# Nanobody design against a Methylobacterium protein of unassigned function

Target sequence: MRLMILAVVALSASQAAADPCDIAAARIAAQVGGSVRTRIGPAIKMQHPEAANFSLDCKGAIISRVSGSKDDPGSVAGFAQLIARTSSLALGTTEDQAAGVMLSCVRAASRAAGTLKEAKASGLKVECFVKGDYVALEVTRP

Starting nanobody (VHH) sequence: QVQLQESGGGLVQAGGSLRLSCAASGNILIILLMGWYRQAPGKEREFVAAISSSGTTNYADSVKGRFTISRDNAKNTVYLQMNSLKPEDTAVYYCASIFRGYWGQGTQVTVSS

Predicted complex (target, then binder):
Amino acid sequence: MRLMILAVVALSASQAAADPCDIAAARIAAQVGGSVRTRIGPAIKMQHPEAANFSLDCKGAIISRVSGSKDDPGSVAGFAQLIARTSSLALGTTEDQAAGVMLSCVRAASRAAGTLKEAKASGLKVECFVKGDYVALEVTRP
Amino acid sequence: QVQLQESGGGLVQAGGSLRLSCAASGNILIILLMGWYRQAPGKEREFVAAISSSGTTNYADSVKGRFTISRDNAKNTVYLQMNSLKPEDTAVYYCASIFRGYWGQGTQVTVSS
């Protein structure tokens, strides 16, 4: 009886509210130590201590974009680790591959503060913007 | 899916002020970086100001101290307060979602001497 009730509840939750992309986002949020806040259209707004902004975009059932920003003078390393790990989980690369492309982009944007930069490698595209303490990244698969 | 509409442009005397608004249809809260660009006749479009969804701001050097960008996420609206206007501020001003490539149609600002 108890096992049948749990199975019915799980099926009901899966059928009533479960979007495969929402499920993936919730799992990734838990894995990186963050939480899902809300979904608005294709975008899932998330929260994490290492990011001022953190979100995932859905394209149908899959996550197609990882976005984040940091805007304080604290360590950027935790923010970079968050976005690299999230990109690995969401976009199917290794964490090191994602970190490498992100770092390439941020270095270019740091040399040209206030200019949008792009880097492509390892099957990822990173767009980035750096000015002062503000760093913003968007990661997609081209 | 996201449409941006600027308003608040017009003709103003040098030294005057204008406030531009950029209203979004759909939900702009998910867009990390919103900005204002401007284009004078015969010139390339140039960056004016940017604001993150958390409110962190960035300005072109030519407008720093005179212009203030702000946002109201509850109203899906971004603002540009322009003070101490100069003839060289004359341009069409565009609101944009910088990473997503959404642009408004533009609003004319004309500063007479």

The site lay mostly on β-strands of the target. It included nonpolar and aromatic residues (I40, F129, Y134, A136), polar and charged ones (K45, N53, D57, R65, K131, E138), and the loop residues D71, G114 and L116. Numbering here is sequential along each chain and follows no antibody scheme.

All structures and effects on binding were predicted by computer, and none was measured. Each mutant was made from the running best, initially the starting nanobody.

Mutant 1. The replacement set L32→V (CDR1) and F99→D (CDR3) was predicted to underperform the running best. It shortened one hydrophobic side chain and exchanged an aromatic ring for a carboxylate. Neither the start nor the mutant could be placed reliably on the target, so contacts did not explain the result.

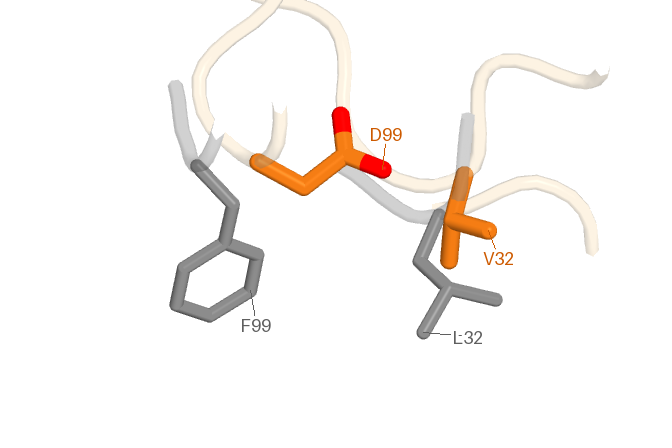
L32→V and F99→D, with the old binder laid onto the new pose; close-ups show old side chains in gray, new ones in orange and target residues in blue, though none is near enough to draw here. Only one of the repeated predictions is pictured each time, with dashes for its possible hydrogen bonds; the text follows the consensus of the predictions, so the two can differ.

Mutant 2. Following T56→L (CDR2) and R100→K (CDR3), predicted affinity decreased relative to the running best. Position 56 lost its hydroxyl, while position 100 stayed positive but traded guanidinium for an amine. The binding geometry remained uncertain.

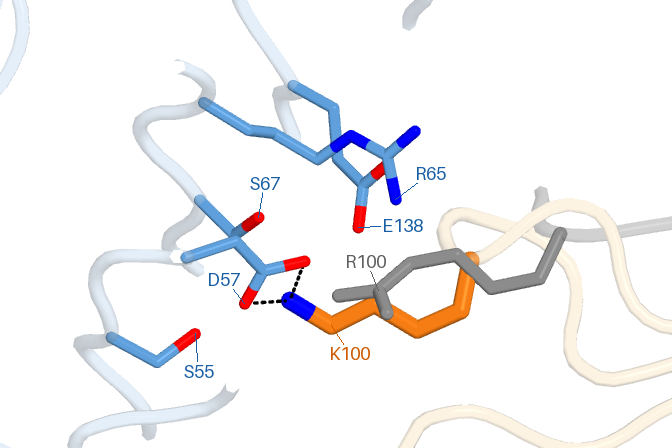
R100→K with target S55, D57, R65, S67 and E138.

Mutant 3. Against the target, the S54→K, T56→Y mutant was predicted to perform worse than the running best. Small CDR2 hydroxyl residues gave way to a long cation and a bulky ring, with no dependable pose to show what either met.

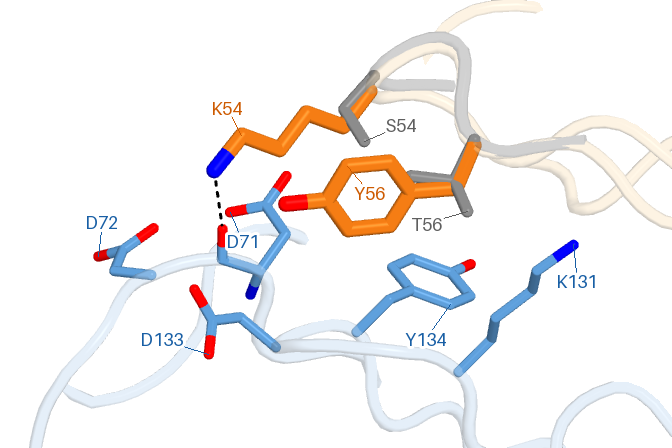
S54→K and T56→Y with target D71, K131 and Y134, the old binder laid onto the new pose.

Mutant 4. I30→Y (CDR1) and F99→L (CDR3) yielded a binder predicted to be about equivalent to the running best. This mutant could be placed: Y30 made no consistent contact, while L99 rested against target L116, C128, A136 and E138. That suggested a home for a hydrophobic residue at 99, but neither replacement was carried forward.

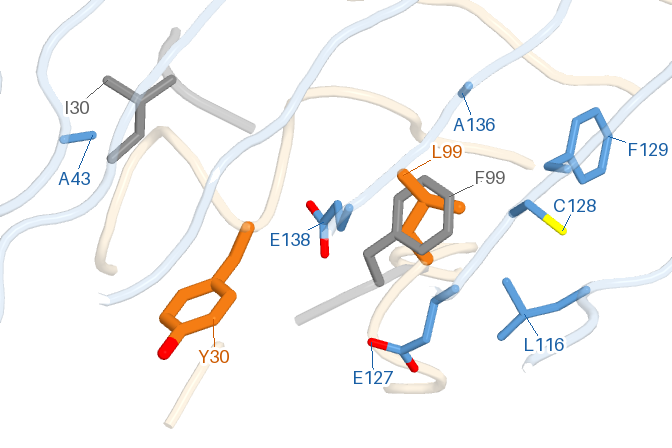
I30→Y and F99→L with target A43, L116, C128, A136 and E138.

Mutant 5. Following N27→Q, S53→E, Y59→R and F99→R, the target was expected to be bound worse than by the running best. The set lengthened a CDR1 amide and added charges to CDR2 and CDR3 at the expense of aromatic rings. No clear binding mode emerged to explain the loss.

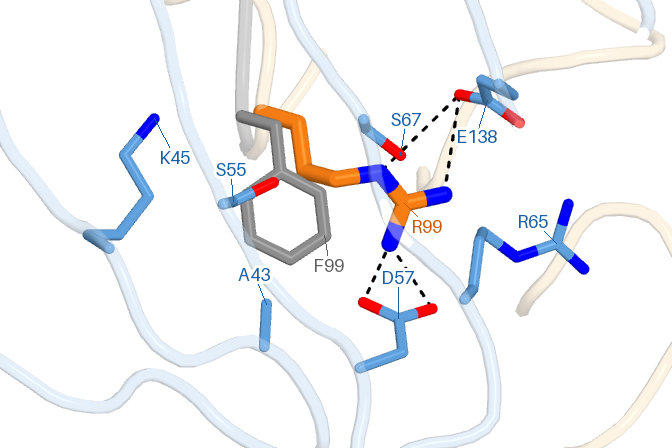
F99→R with target K45, D57, R65 and E138, the old binder laid onto the new pose.

Mutant 6. The replacement set N27→L, T56→S, I98→P and R100→K underperformed the running best in the prediction. Proline may have constrained the CDR3 backbone, but the placement was unresolved and the other loops had changed too.

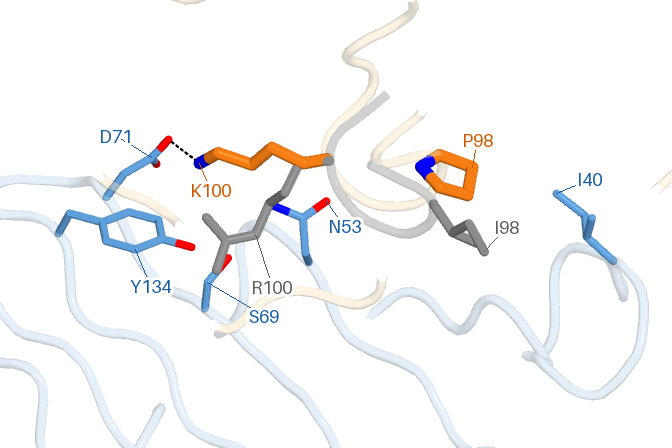
I98→P and R100→K with target I40, N53, D71 and Y134, the old binder laid onto the new pose.

Mutant 7. After L33→Y (CDR1) and N58→R (CDR2), computed affinity fell below that of the running best. Both side chains grew, one gaining a phenol and the other a positive charge. Their target partners could not be assigned.

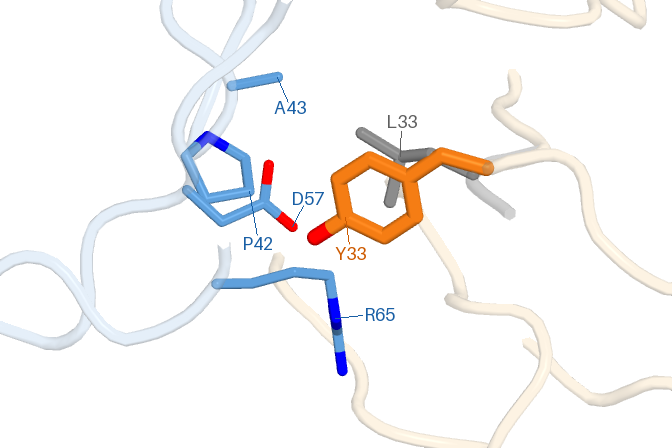
L33→Y with target P42, A43, D57 and R65, the old binder laid onto the new pose.

Mutant 8. The N27→T, L32→G mutant was modelled as performing worse against the target than the running best. Glycine removed a hydrophobic side chain and may have loosened CDR1, though no trustworthy pose supported that reading.

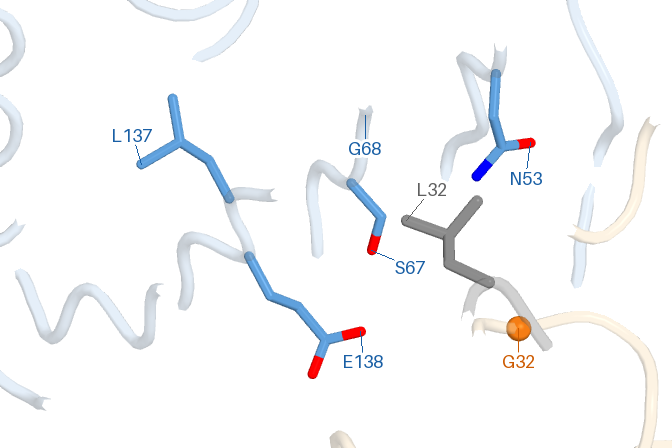
L32→G with target N53, S67, G68, L137 and E138.

Mutant 9. I30→Y and T56→N yielded a predicted looser binder than the running best. CDR1 gained a ring and CDR2 an amide, and the orientation stayed uncertain. Y30 had a different companion in mutant 4, so its own effect remained unknown.

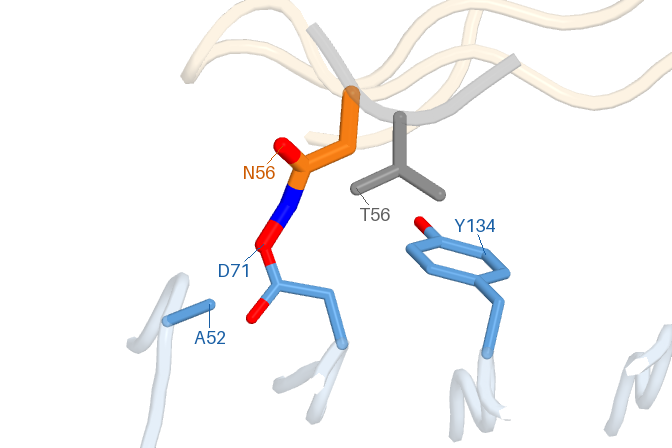
T56→N with target A52, D71 and Y134.

Mutant 10. Following L33→G and S52→F, the target was predicted to be bound less well than by the running best. Hydrophobic bulk left CDR1 and appeared in CDR2, without a settled complex to interpret.

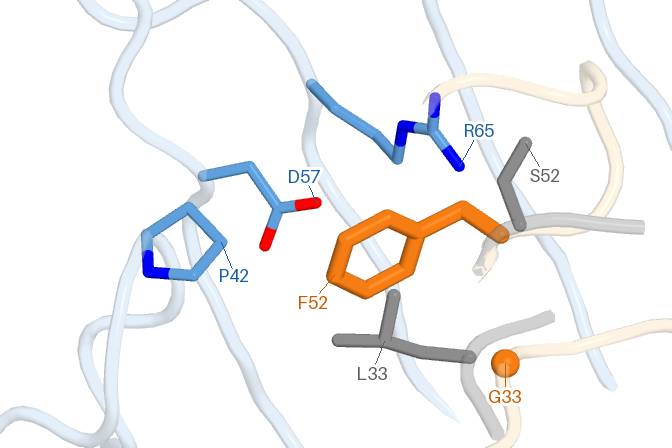
L33→G and S52→F with target P42, D57 and R65, the old binder laid onto the new pose.

Mutant 11. The set S52→R, T56→R, N58→H and R100→Y was computed to underperform the running best. CDR2 became more positive and CDR3 lost its arginine. Contacts were again undetermined, and the start remained the running best.

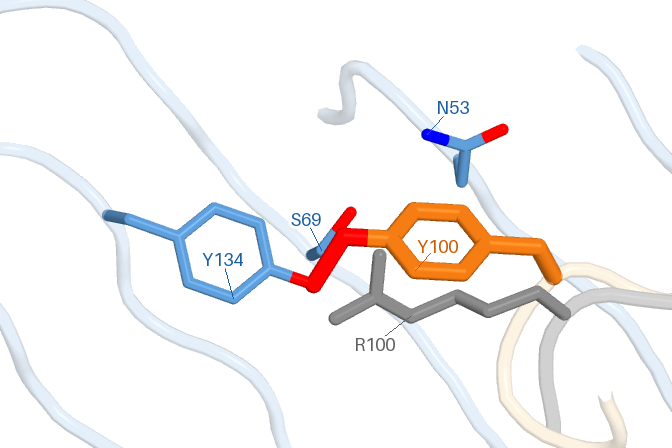
R100→Y with target N53, S69 and Y134, the old binder laid onto the new pose.

Mutant 12. Following L29→R and I30→S (CDR1) with S53→D and N58→F (CDR2), predicted affinity increased greatly over the running best. Unlike its parent, this mutant took up a defined pose. D53 formed a salt bridge with target K45 and a hydrogen bond to target N53. F58 lay against target K131 and Y134, whose aliphatic stem and ring plausibly suited a hydrophobic neighbour. R29 leaned on target I40, while S30 only grazed target A43. The CDR2 contacts offered the likeliest explanation, but no replacement was tested alone. All four were carried forward in the new running best.

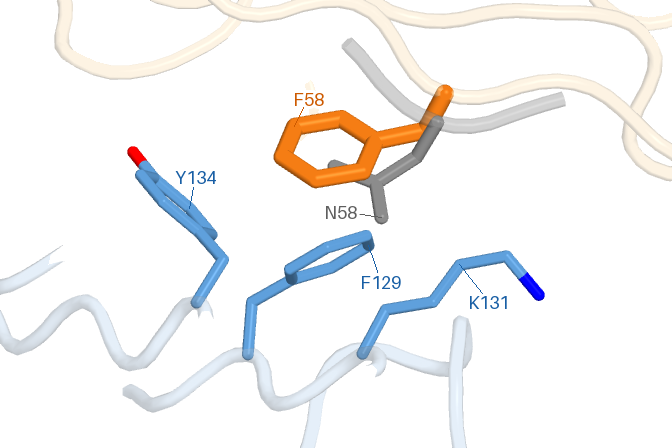
N58→F with target F129, K131 and Y134.

Mutant 13. Against the target, the R29→M, L33→E, S52→V, F99→I mutant was predicted to perform far worse than the running best. Beforehand, R29 had met target I40, L33 target F129 and Y134, and S52 target Y134. F99 had covered a broad target patch including L116, C128, F129 and A136. The mutant had no reliable pose. A carboxylate facing aromatic rings and the loss of the flat ring at 99 were both plausible causes.

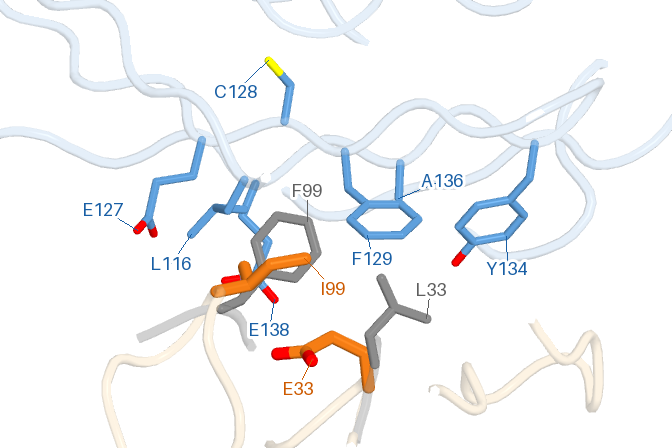
L33→E and F99→I with target L116, F129, Y134 and A136, the mutant laid onto the earlier design's pose.

Mutant 14. S52→G, D53→G, I98→M and F99→Y yielded a predicted much looser binder than the running best. Its placement became uncertain. The CDR2 glycines removed the side chains that had touched target Y134 and paired with target K45. In CDR3, I98 had only brushed target L116 and F129, while tyrosine added a hydroxyl to a well-packed ring. The lost charge pair, extra flexibility or that hydroxyl could each have contributed.

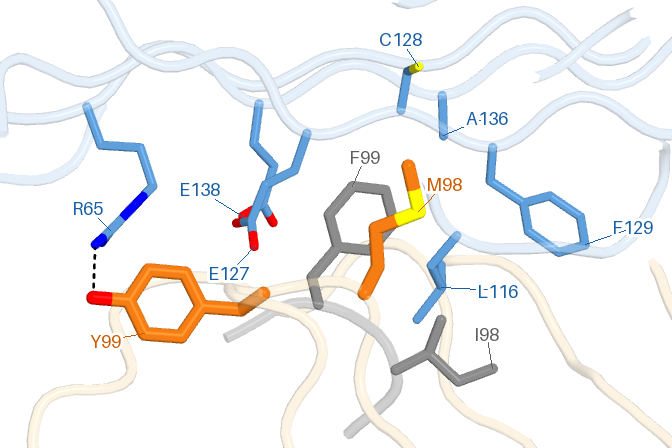
I98→M and F99→Y with target L116, C128, F129, A136 and E138.

Mutant 15. Following L32→D, T56→S, F58→H and F99→G, the target was expected to be bound far worse than by the running best. L32 had sat against target N53, G68 and A136, and T56 had hydrogen-bonded to target D71. Serine kept a hydroxyl, but position 32 became charged, 58 became more polar and 99 lost its side chain. Stripping hydrophobic surface from every CDR probably explained why the defined pose disappeared.

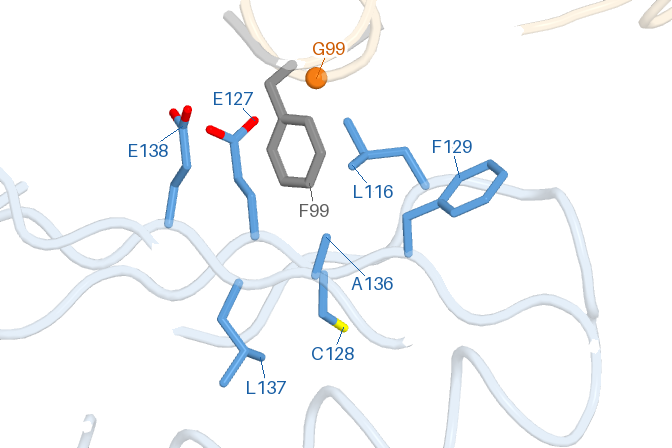
F99→G with target L116, C128, F129, A136 and E138, the mutant laid onto the earlier design's pose.

Mutant 16. The replacement set S30→W, D53→Q, S54→A and R100→L was predicted to underperform the running best by a wide margin. R100 had formed salt bridges with target D57 and E138, D53 had paired with target K45, and S54 had hydrogen-bonded to target N53. The mutant lacked those charges and that hydroxyl and could not be placed with confidence. Lost polar pairing was a likely cause, although the bulky W30 may also have mattered.

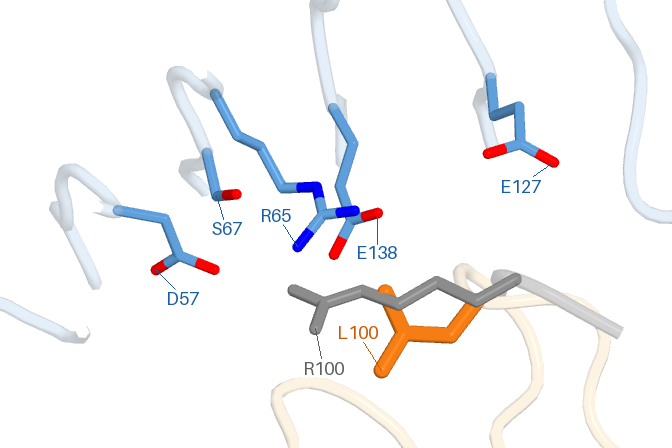
R100→L with target D57, R65, S67, E127 and E138.

Mutant 17. Following L32→Y, F58→L, I98→V and R100→K, modelled affinity decreased sharply from the running best. A pose persisted, in which Y32 merely skimmed target G68, Y134, A136 and E138, whereas leucine had packed against the surface. K100 kept the salt bridge to target D57 but lost that to E138, perhaps because an amine spans less than a guanidinium. D53 also lost its hydrogen bond to target N53. L58 met target F129 and Y134 in place of K131 and Y134, V98 settled against target L116 and F129, and R29 and T56 gained packing. The contacts pointed toward positions 32 and 100 without isolating either.

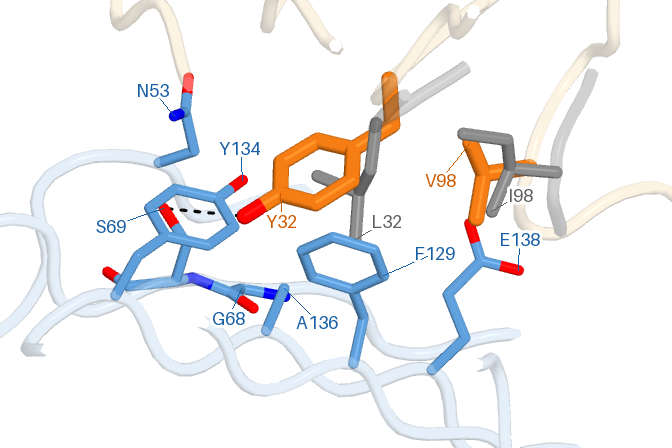
L32→Y and I98→V with target N53, G68, F129, Y134 and A136.

Mutant 18. Against the target, the S52→D, F58→L mutant was predicted to perform far better than the running best. S52 had simply rested on target Y134; D52 kept that contact and added hydrogen bonds to target N53 and Y134, both suitable donors for a carboxylate. L58 retained the packing against target K131 and Y134 and also reached F129. Beyond CDR2, framework Y37 gained a hydrogen bond to the backbone of target G114, and framework F47 came against the same glycine. The backbone of S54 gained a hydrogen bond to target N53 as D53 lost its own. Since L58 had also appeared in mutant 17, D52 was a tempting explanation, but the two were never separated. Both were kept.

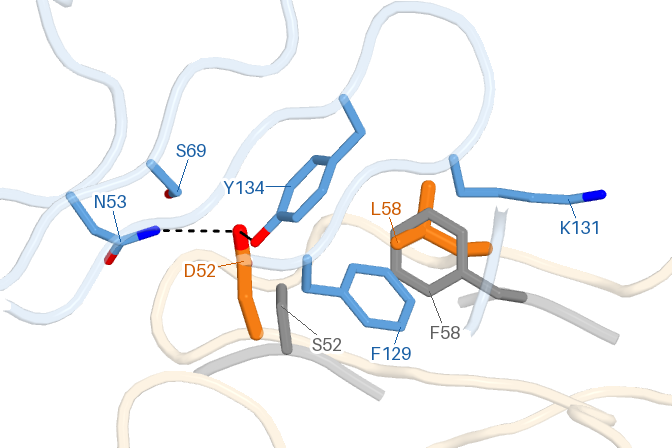
S52→D and F58→L with target N53, S69, F129, K131 and Y134.

Mutant 18 was the best design overall, with a confidently modelled interface and far better predicted binding than the start. It carried L29→R, I30→S, S52→D, S53→D and N58→L.

Final sequence: QVQLQESGGGLVQAGGSLRLSCAASGNIRSILLMGWYRQAPGKEREFVAAIDDSGTTLYADSVKGRFTISRDNAKNTVYLQMNSLKPEDTAVYYCASIFRGYWGQGTQVTVSS

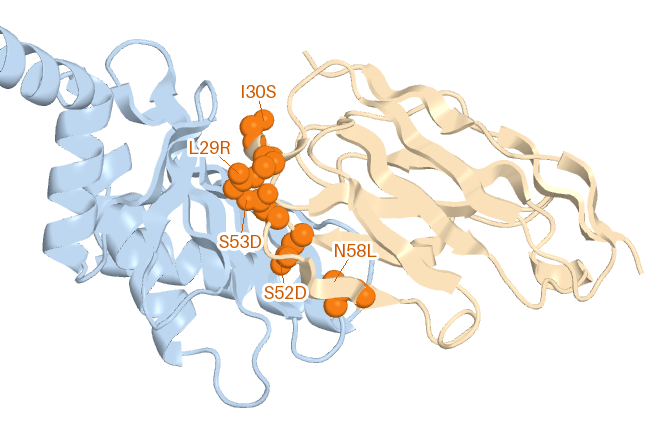
The whole final complex, with the target pale blue, the binder pale orange and side chains that differ from the start as orange spheres.

The predictions favored a hydrophobic centre over target F129, Y134 and their neighbours. The binder supplied it through F99, the aliphatic L33, L58 and I98, and framework F47, with L32 against target N53 and G68. Both phenylalanine and leucine at 58 appeared in improved designs.

Around that centre, they favored matched polar groups: an acceptor at 52 for target N53 and Y134, an acid at 53 for target K45, small hydroxyl residues at 54 and 56 for target N53 and D71, and arginine at 100 for target D57 and E138, despite the nearby positive charge of target R65. N27 and R29 added packing on target I40.

Replacements always came in groups, so the cautions were inferences. The predictions disfavored sets that put charge or glycine at 32, 33 or 99, placed tyrosine at 32 or 33, removed the acid at 53, or replaced T56 or R100, even with residues as similar as serine and lysine.